Editing a nanobody against an ImmA/IrrE family metallo-endopeptidase

The target is an ImmA/IrrE family metallo-endopeptidase from Eubacteriales, possibly one domain of it: MRIPEKVKVLYKEYRISEQVNLHDEKGELFGQIHYLPQEIVLNADAAEEQKKATLVHEIVHALDEMYNIGLKEKQVEKLGTALYMLQKDNPGLFSE

The starting nanobody, numbered sequentially like the target, is: DVQLVESGGGLVNPGGSLRLSCAASGRVFFLATMGWFRQAPGKEREFVVAIAGNRPRGDAVSLEGRFTISRDNAKNTVYLQINSLRPEDTAVYYCASSLFGARRLRVGEDDFDYWGQGTLVTVSS

Predicted structure:
């Protein structure tokens, strides 16, 4: 999997960027999604495979938002990890 | 099927050093947040230190930098180096893991889903 510059989730487009020293008031983050500006930010200091898995995590949040699923954060953690491993084990699954 | 197996505990003199190991299973170890907790007799289990990816977190202030976490992804193993041991460090030390990618580098017990059996460290008085 490559980290694209943007991802389209239904009819919304999220810009993907990397930021060194990614933090909020509660501490360091691997990633963040901002729904209104449609941004996904990844921690540039993380290992490349960690950034890819974190991107899938934030995409699951975007899907949850768009489809009003009602996922808890622990469910997003588990589903995001599972989907990352699924695409890693099946590189052609979502493409021709 | 996550398994965490601690080793390296034992009896040690004050001022000494000890290295604990935690062998982990699973293909997602590289995403894991690995942590060390300890429980002294009659006390609640407390956080010692954690590492998420290659980024350690959480020891420095309360334990004066005496506890250092590291990991070896090739061996699926995390280590706890304990230096300048004191009698109050006597406790059962637990390895803990969250194998699922998290947005935040967290250190609470609720952030860890899997726990080892513990290894006893006794610092003689």
């Amino acid at each position: 999997m490559r980290i694209p510059e943007k991802v389209k989730v239904l009819y919304k487009e999220y810009r993907i960027s990397e930021q060194v020293n990614l933090h909020d008031e509660k501490g360091e983050l691997f990633g963040q999604i901002h729904y209104l500006p449609q941004e996904i930010v990844l921690n540039a200091d993380a290992a490349e495979e960690q950034k890819k898995a974190t991107l899938v995590h934030e995409i699951v949040h975007a899907l949850d938002e768009m489809y009003n699923i009602g996922l808890k954060e622990k469910q997003v953690e588990k589903l995001g990890t599972a989907l990352y491993m699924l695409q890693k084990d099946n590189p052609g699954l979502f493409s021709e | 099927d996550v398994q965490l197996v601690e080793s390296g505990g034992g009896l040690v003199n004050p001022g000494g050093s000890l290295r604990l190991s935690c062998a982990a299973s699973g293909r997602v170890f590289f995403l894991a947040t690995m942590g060390w907790f300890r429980q002294a007799p009659g006390k609640e289990r407390e956080f010692v230190v954690a590492i998420a990816g290659n980024r350690p977190r959480g020891d420095a202030v309360s334990l004066e930098g005496r506890f250092t976490i590291s990991r070896d992804n090739a061996k699926n193993t995390v280590y706890l180096q304990i230096n300048s041991l004191r009698p109050e460090d006597t406790a059962v030390y637990y390895c803990a893991s969250s194998l699922f990618g998290a947005r935040r580098l967290r250190v609470g017990e609720d952030d860890f889903d899997y726990w080892g059996q513990g290894t006893l460290v006794t610092v003689s008085s």

All structures and outcomes here come from computed models of the complex and their scoring, not from measurement.

The first variant, p.Phe30Trp + p.Ala102Gly, is predicted to bind far better than the start. In CDR1, the tryptophan keeps the phenylalanine's contact with target Glu49 and trades Tyr84 and Met85 for Gln50. In CDR3, glycine gives up alanine's packing on target Glu77, while binder Asn54 gains contacts with target Asp45 and Ala46. Removing the methyl group may let the loop settle differently, but neither edit is tested alone. Both are carried forward.

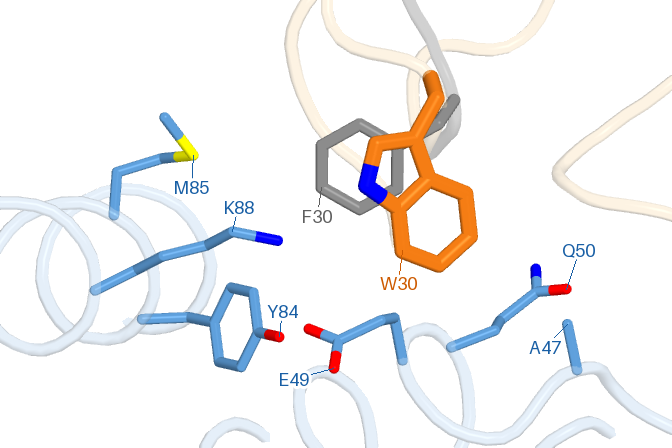
p.Phe30Trp beside target Glu49, Gln50, Tyr84 and Met85, with the old side chain gray, the new one orange and target residues blue. Throughout, dashed lines are the polar contacts of just the one model drawn; only those that persist from model to model count as bonds in the text.

With p.Asn54Asp + p.Phe100Leu + p.Asp111Leu, the nanobody is predicted to bind far worse than the best design so far. Asn54, in CDR2, had hydrogen-bonded to the backbone of target Asp45 and Ala47. In CDR3, Phe100 had rested on target Glu77, Lys78 and Thr81, and Asp111 had paired with target Lys74. The variant yields no reliable bound model, so its new contacts are unknown.

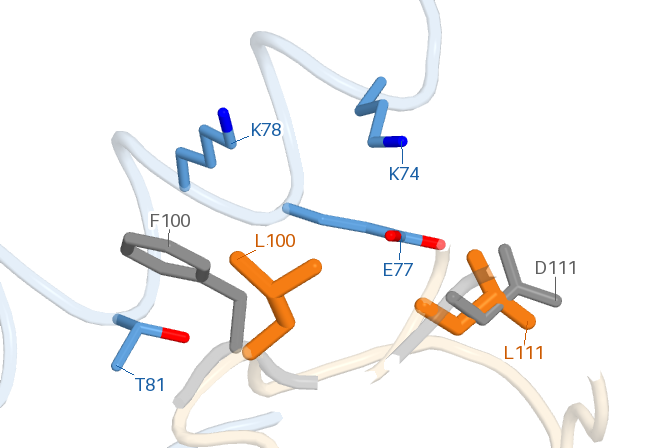
p.Phe100Leu and p.Asp111Leu with target Lys74, Glu77, Lys78 and Thr81.

The CDR3 combination p.Arg103Ser + p.Leu105Ile + p.Asp111Glu is far inferior by the score. Serine replaces arginine's salt bridge to target Glu58 and contacts with His61 by hydrogen bonds to His57 and Glu58. Isoleucine stays on target Phe30 and adds a backbone bond to Glu28, while the longer Glu111 loses target Lys74. Binder Asn54 and Arg55 also shed contacts, so the cost cannot be assigned to one edit.

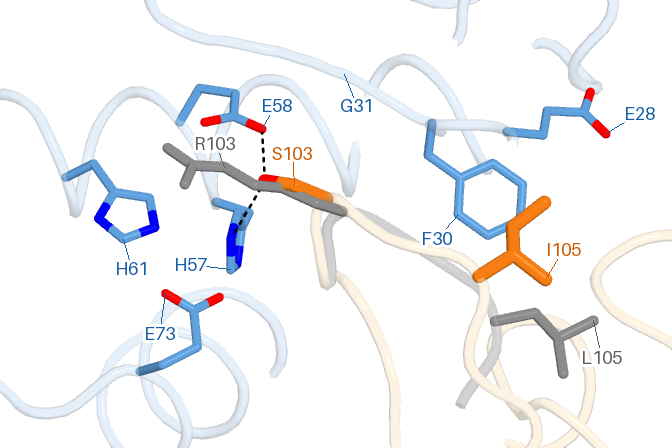
p.Arg103Ser and p.Leu105Ile with target Glu28, Phe30, His57, Glu58 and His61.

Next, p.Asn54Asp + p.Gly101Val is expected to hurt. Valine adds packing on target Ala53 and a backbone hydrogen bond to His57, but Asp54 loses asparagine's bonds to the target backbone and only grazes Ala47. Aspartate lacks the amide's hydrogen-bond donor and brings a negative charge toward target Asp45, which makes it the likelier liability.

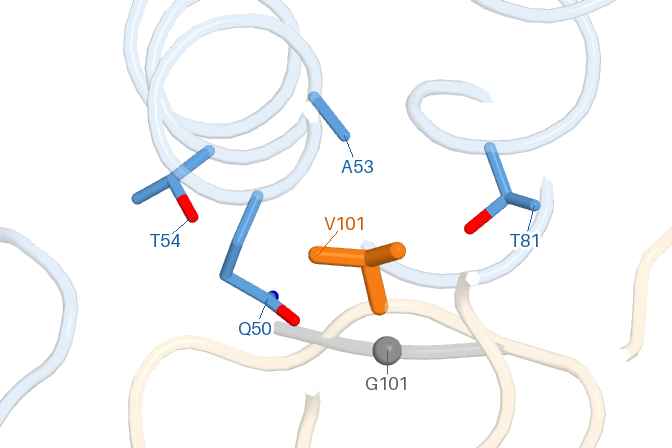
p.Gly101Val with target Gln50, Ala53, Thr54 and Thr81.

The pair p.Asn54Asp + p.Arg103Ser is predicted to bind worse. Ser103 keeps the backbone bond to target Phe30 and hydrogen-bonds to His57 and Glu58 in place of the salt bridge. Asp54 again lets go, and neighboring binder Arg55 loses target Phe30, Asp45 and Ala46. A loosened CDR2 could account for the result, leaving the serine's own effect open.

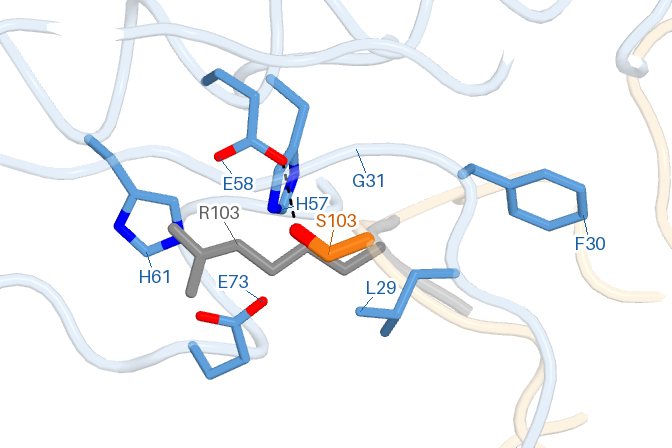
p.Arg103Ser with target Phe30, His57, Glu58 and His61.

For p.Phe100Trp + p.Arg104Trp, the score is far inferior, and no dependable pose emerges. Phe100 had fitted against target Glu77, Lys78 and Thr81, while Arg104 had formed a salt bridge with target Asp24 and lain along Lys26 and Leu29. Tryptophan cannot replace that charge, and two bulky rings may be hard to accommodate.

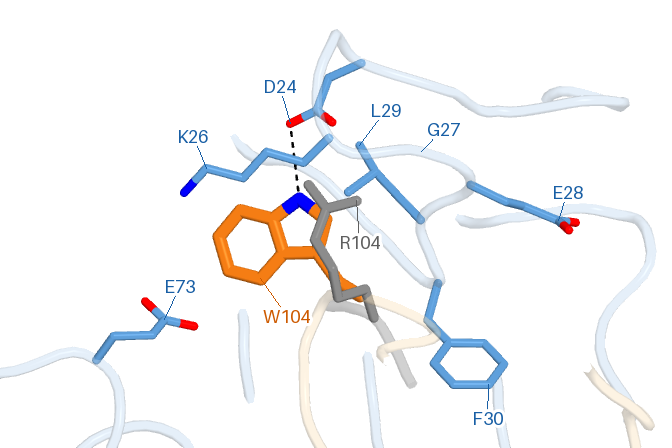
p.Arg104Trp with target Asp24, Lys26 and Leu29.

The variant p.Trp30Arg + p.Leu99Pro + p.Gly101Val is predicted to bind better. Arg30 turns tryptophan's packing on target Glu49 into a salt bridge. Pro99, like leucine, only brushes target Thr81, though it may stiffen CDR3. Val101 again reaches target Ala53 and His57 while keeping the backbone bond to Thr81. Its presence here supports the suspicion that Asp54 caused the earlier setback. All three edits join the best design so far.

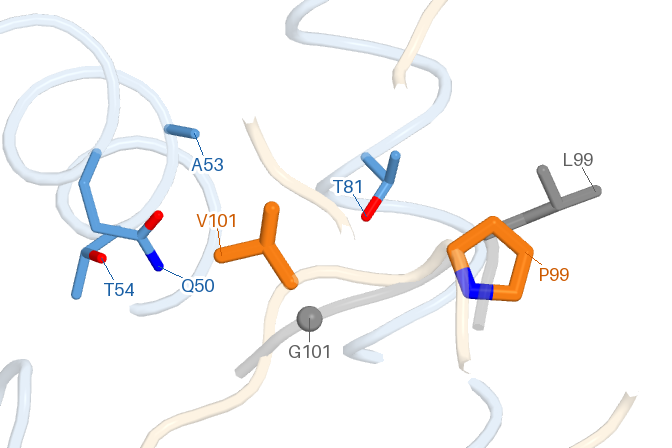
p.Gly101Val and p.Leu99Pro with target Gln50, Ala53, Thr54 and Thr81.

Adding p.Pro56Thr + p.Arg103Ser is expected to help. Neither residue at CDR2 position 56 holds a lasting target contact. Ser103 exchanges the salt bridge for hydrogen bonds to target His57 and Glu58, and its backbone now bonds to Gly31 as well as Phe30. Binder Leu105 gains contacts with target Glu28 and Phe30. A small side chain may let the backbones pair more closely, although the earlier serine variants show that this depends on context. Both edits are kept.

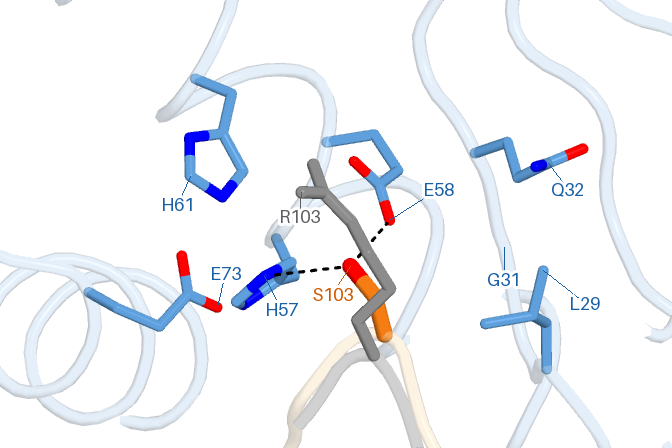
p.Arg103Ser with target Gly31, His57, Glu58 and His61.

By the score, p.Asn54Asp + p.Ser98Asn is about level with the best design so far. Asp54 surrenders the hydrogen bonds to target Asp45 and Ala47. In CDR3, Asn98 lightly touches target Glu77 as well as Lys74, and binder Phe100 picks up target Thr81. A loss and a gain may cancel, and neither edit is adopted.

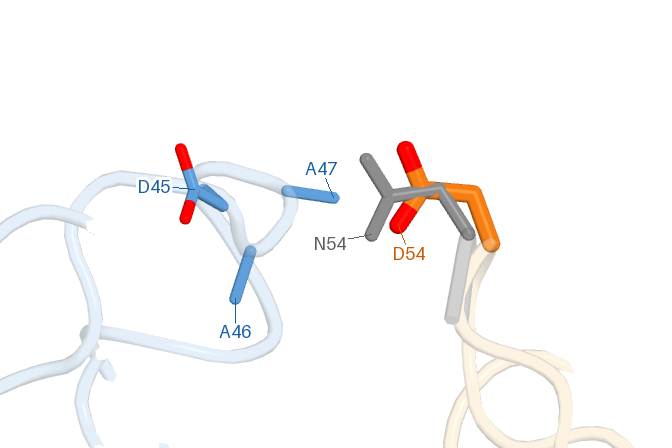
p.Asn54Asp with target Asp45, Ala46 and Ala47.

With p.Ala52Met + p.Asn54Thr + p.Val101Arg, the design is predicted to bind far worse. Methionine packs on target Phe30 as alanine did, but threonine fails to reproduce asparagine's backbone bonds. Arg101 loses valine's packing on target Ala53 and backbone bonds to His57 and Thr81, and binder Ser103 and Leu105 each lose a backbone bond. The long, charged side chain may fit this spot poorly.

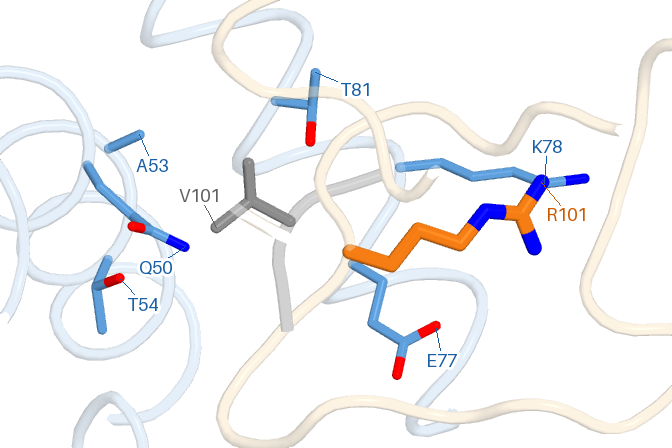
p.Val101Arg with target Ala53, Thr54, Glu77 and Thr81.

The combination p.Val28Leu + p.Asn54Asp leaves predicted binding about unchanged. In CDR1, the longer leucine reaches target Thr81 in addition to valine's partner, Met85. Asp54 once more sits loosely by target Asp45, Ala46 and Ala47, and binder Arg55 loses some packing. The aspartate may be masking a benefit, but the best design so far stands.

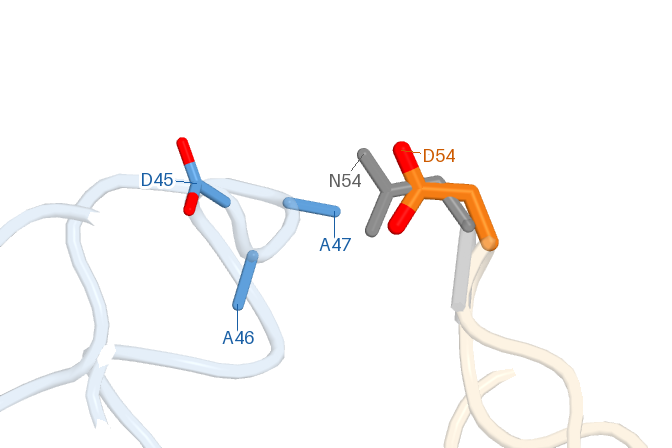
p.Asn54Asp with target Asp45, Ala46 and Ala47.

Together, p.Arg27Leu + p.Arg57Tyr + p.Val101Leu are expected to hurt badly. Arg27 in CDR1 had only skimmed target Asp89, and Arg57 in CDR2 the target loop from Lys26 to Glu28; their replacements make no steady contact. Leu101 retains valine's contacts. These changes explain little of so large a drop, though removing two positive charges near acidic residues may contribute.

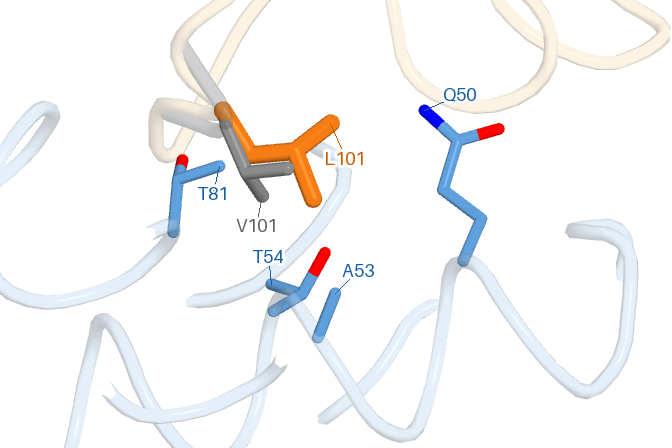
p.Val101Leu with target Gln50, Ala53, Thr54 and Thr81.

The variant p.Phe100Asp + p.Val101Asn is predicted to bind about as well as the best design so far. Asp100 stays against target Glu77 and Lys78, reaches Thr81 and forms a salt bridge with Lys78. Asn101 swaps valine's contacts with target Ala53 and His57 for hydrogen bonds to Gln50 and Thr54. Polar pairing apparently can stand in for nonpolar packing here, but the edits are not retained.

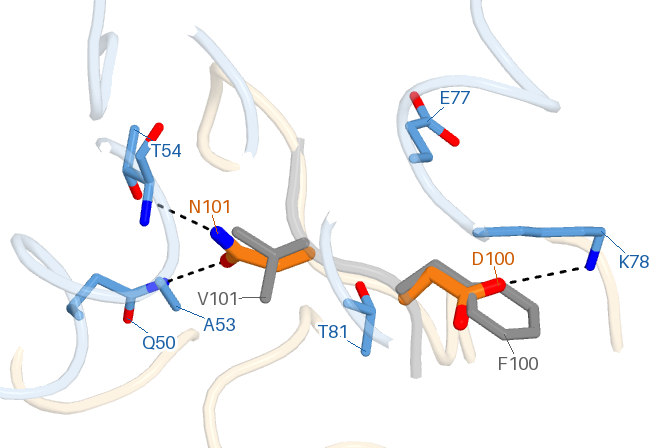
p.Val101Asn and p.Phe100Asp with target Gln50, Thr54, Glu77, Lys78 and Thr81.

The set p.Leu31Thr + p.Gly53Ala + p.Pro99Thr is far inferior by the score. Leu31 in CDR1 had spanned target Glu49, Ala53 and Tyr84, whereas the shorter threonine reaches only Glu49, and binder Arg30 loses its salt bridge. Binder positions 53 and 99 remain at the fringe of the interface. Lost CDR1 packing is a plausible cause, though replacing a glycine and a proline could also reshape the loops.

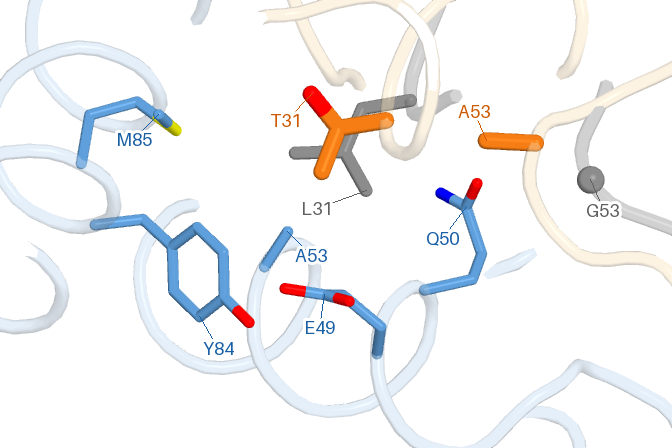
p.Leu31Thr and p.Gly53Ala with target Glu49, Gln50, Ala53 and Tyr84.

Introducing p.Arg55Pro + p.Arg106Asp is expected to hurt. Arg55 in CDR2 had paired with target Glu28 and packed on Phe30, Asp45 and Ala46, and Arg106 in CDR3 had paired with target Glu77. Neither replacement holds a contact. Proline lacks the reach and charge, and aspartate would be repelled by the glutamate, so both probably contribute.

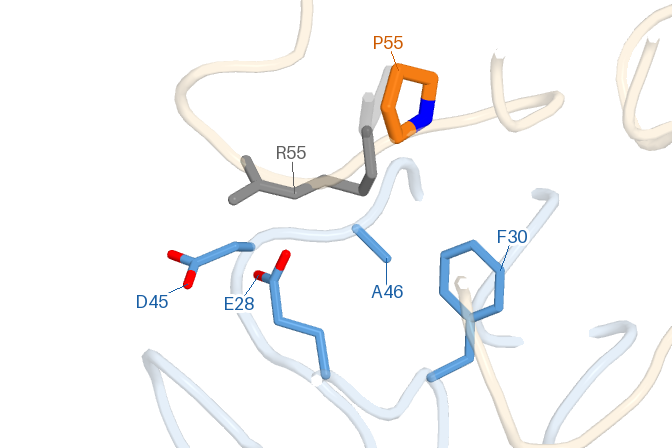
p.Arg55Pro with target Glu28, Phe30, Asp45 and Ala46.

The pair p.Val28Leu + p.Ser98Asn is superior by the score. Leu28 extends valine's packing from target Met85 to Thr81, Asn98 lies loosely near target Lys74 and Glu77, and binder Phe100 gains target Thr81. Each edit had merely broken even alongside p.Asn54Asp, which suggests that the aspartate was offsetting a benefit. Both are carried forward.

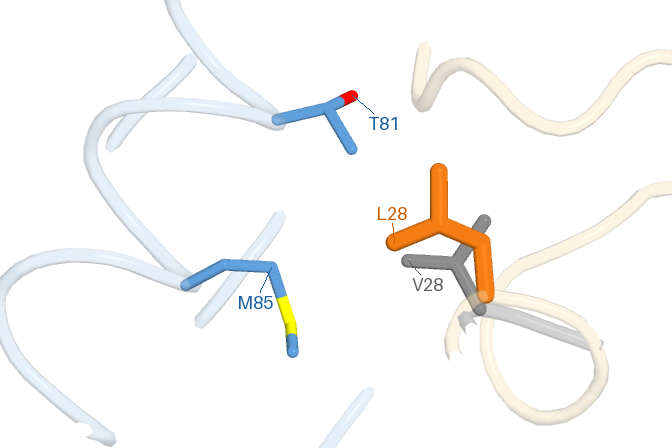
p.Val28Leu with target Thr81 and Met85.

With p.Arg57Tyr + p.Ser103Tyr, the nanobody is predicted to bind worse. Tyr57 loses arginine's faint touch on target Lys26. Tyr103 keeps the backbone bonds to target Phe30 and Gly31, but its ring lies on Leu29 and Glu73, and serine's hydrogen bonds to His57 and Glu58 vanish. Packing may be a poor substitute for those polar contacts, although p.Arg57Tyr also appeared in an earlier unfavorable variant.

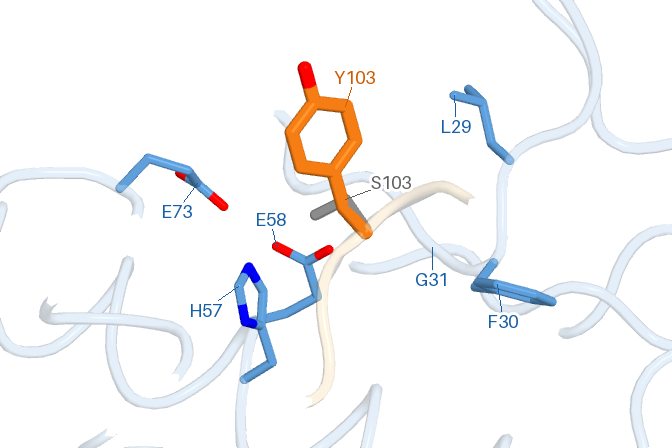
p.Ser103Tyr with target Leu29, Phe30, His57, Glu58 and Glu73.

The CDR3 edits p.Phe100Tyr + p.Val101Gly + p.Leu105Pro are expected to hurt severely. Tyr100 preserves phenylalanine's contacts, and Pro105 still rests on target Phe30. Gly101 gives up target Ala53 and His57, and binder Asn54 loses both its bonds to the target backbone. Removing the valine and constraining the loop with proline may shift how the whole nanobody sits.

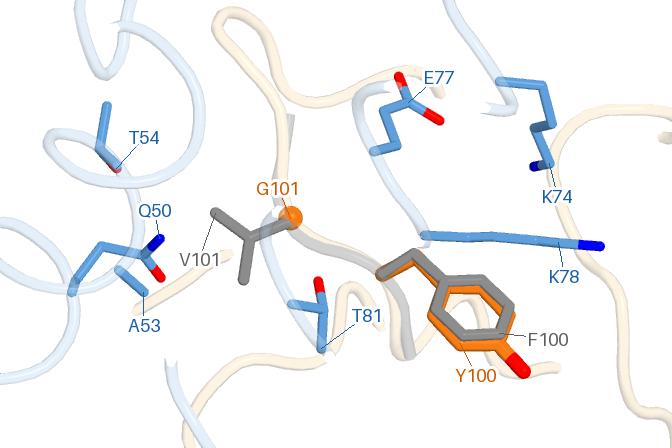
p.Val101Gly and p.Phe100Tyr with target Ala53, Glu77, Lys78 and Thr81.

The best design overall carries p.Val28Leu + p.Phe30Arg + p.Pro56Thr + p.Ser98Asn + p.Leu99Pro + p.Gly101Val + p.Ala102Gly + p.Arg103Ser. It has a confidently modelled interface and is predicted to bind far better than the start.

Its sequence is: DVQLVESGGGLVNPGGSLRLSCAASGRLFRLATMGWFRQAPGKEREFVVAIAGNRTRGDAVSLEGRFTISRDNAKNTVYLQINSLRPEDTAVYYCASNPFVGSRLRVGEDDFDYWGQGTLVTVSS

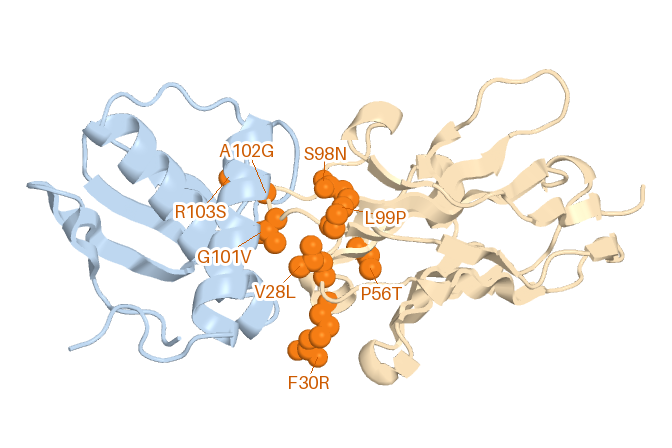
The whole final complex, with the target pale blue, the binder pale orange and side chains that differ from the start as orange spheres.

Against this target, the predictions favor a binder that meets acidic residues with arginines. Binder positions 27, 30, 55, 104 and 106 pair with target Asp89, Glu49, Glu28, Asp24 and Glu77, respectively, while binder Asp113 pairs with target Lys74. Nonpolar side chains supply the packing: Leu28 on target Thr81 and Met85, Leu31 on target Glu49 and Tyr84, and Ala52 and Leu105 on target Phe30. Binder Phe100 and Val101 cover the target helices around Lys78, Thr81 and Ala53, although aspartate and asparagine together score about as well.

The models also favor asparagine at binder position 54, bonding to the backbone of target Asp45 and Ala47. In the final setting they favor glycine at 102 and a small polar residue at 103 that reaches target His57 and Glu58. They argue against aspartate or threonine at 54, arginine at 101, a shorter side chain at 31, tyrosine at 103 and removal of the interface arginines at 55, 104 and 106. Because every variant combines edits, each preference is an inference from the pattern of predictions.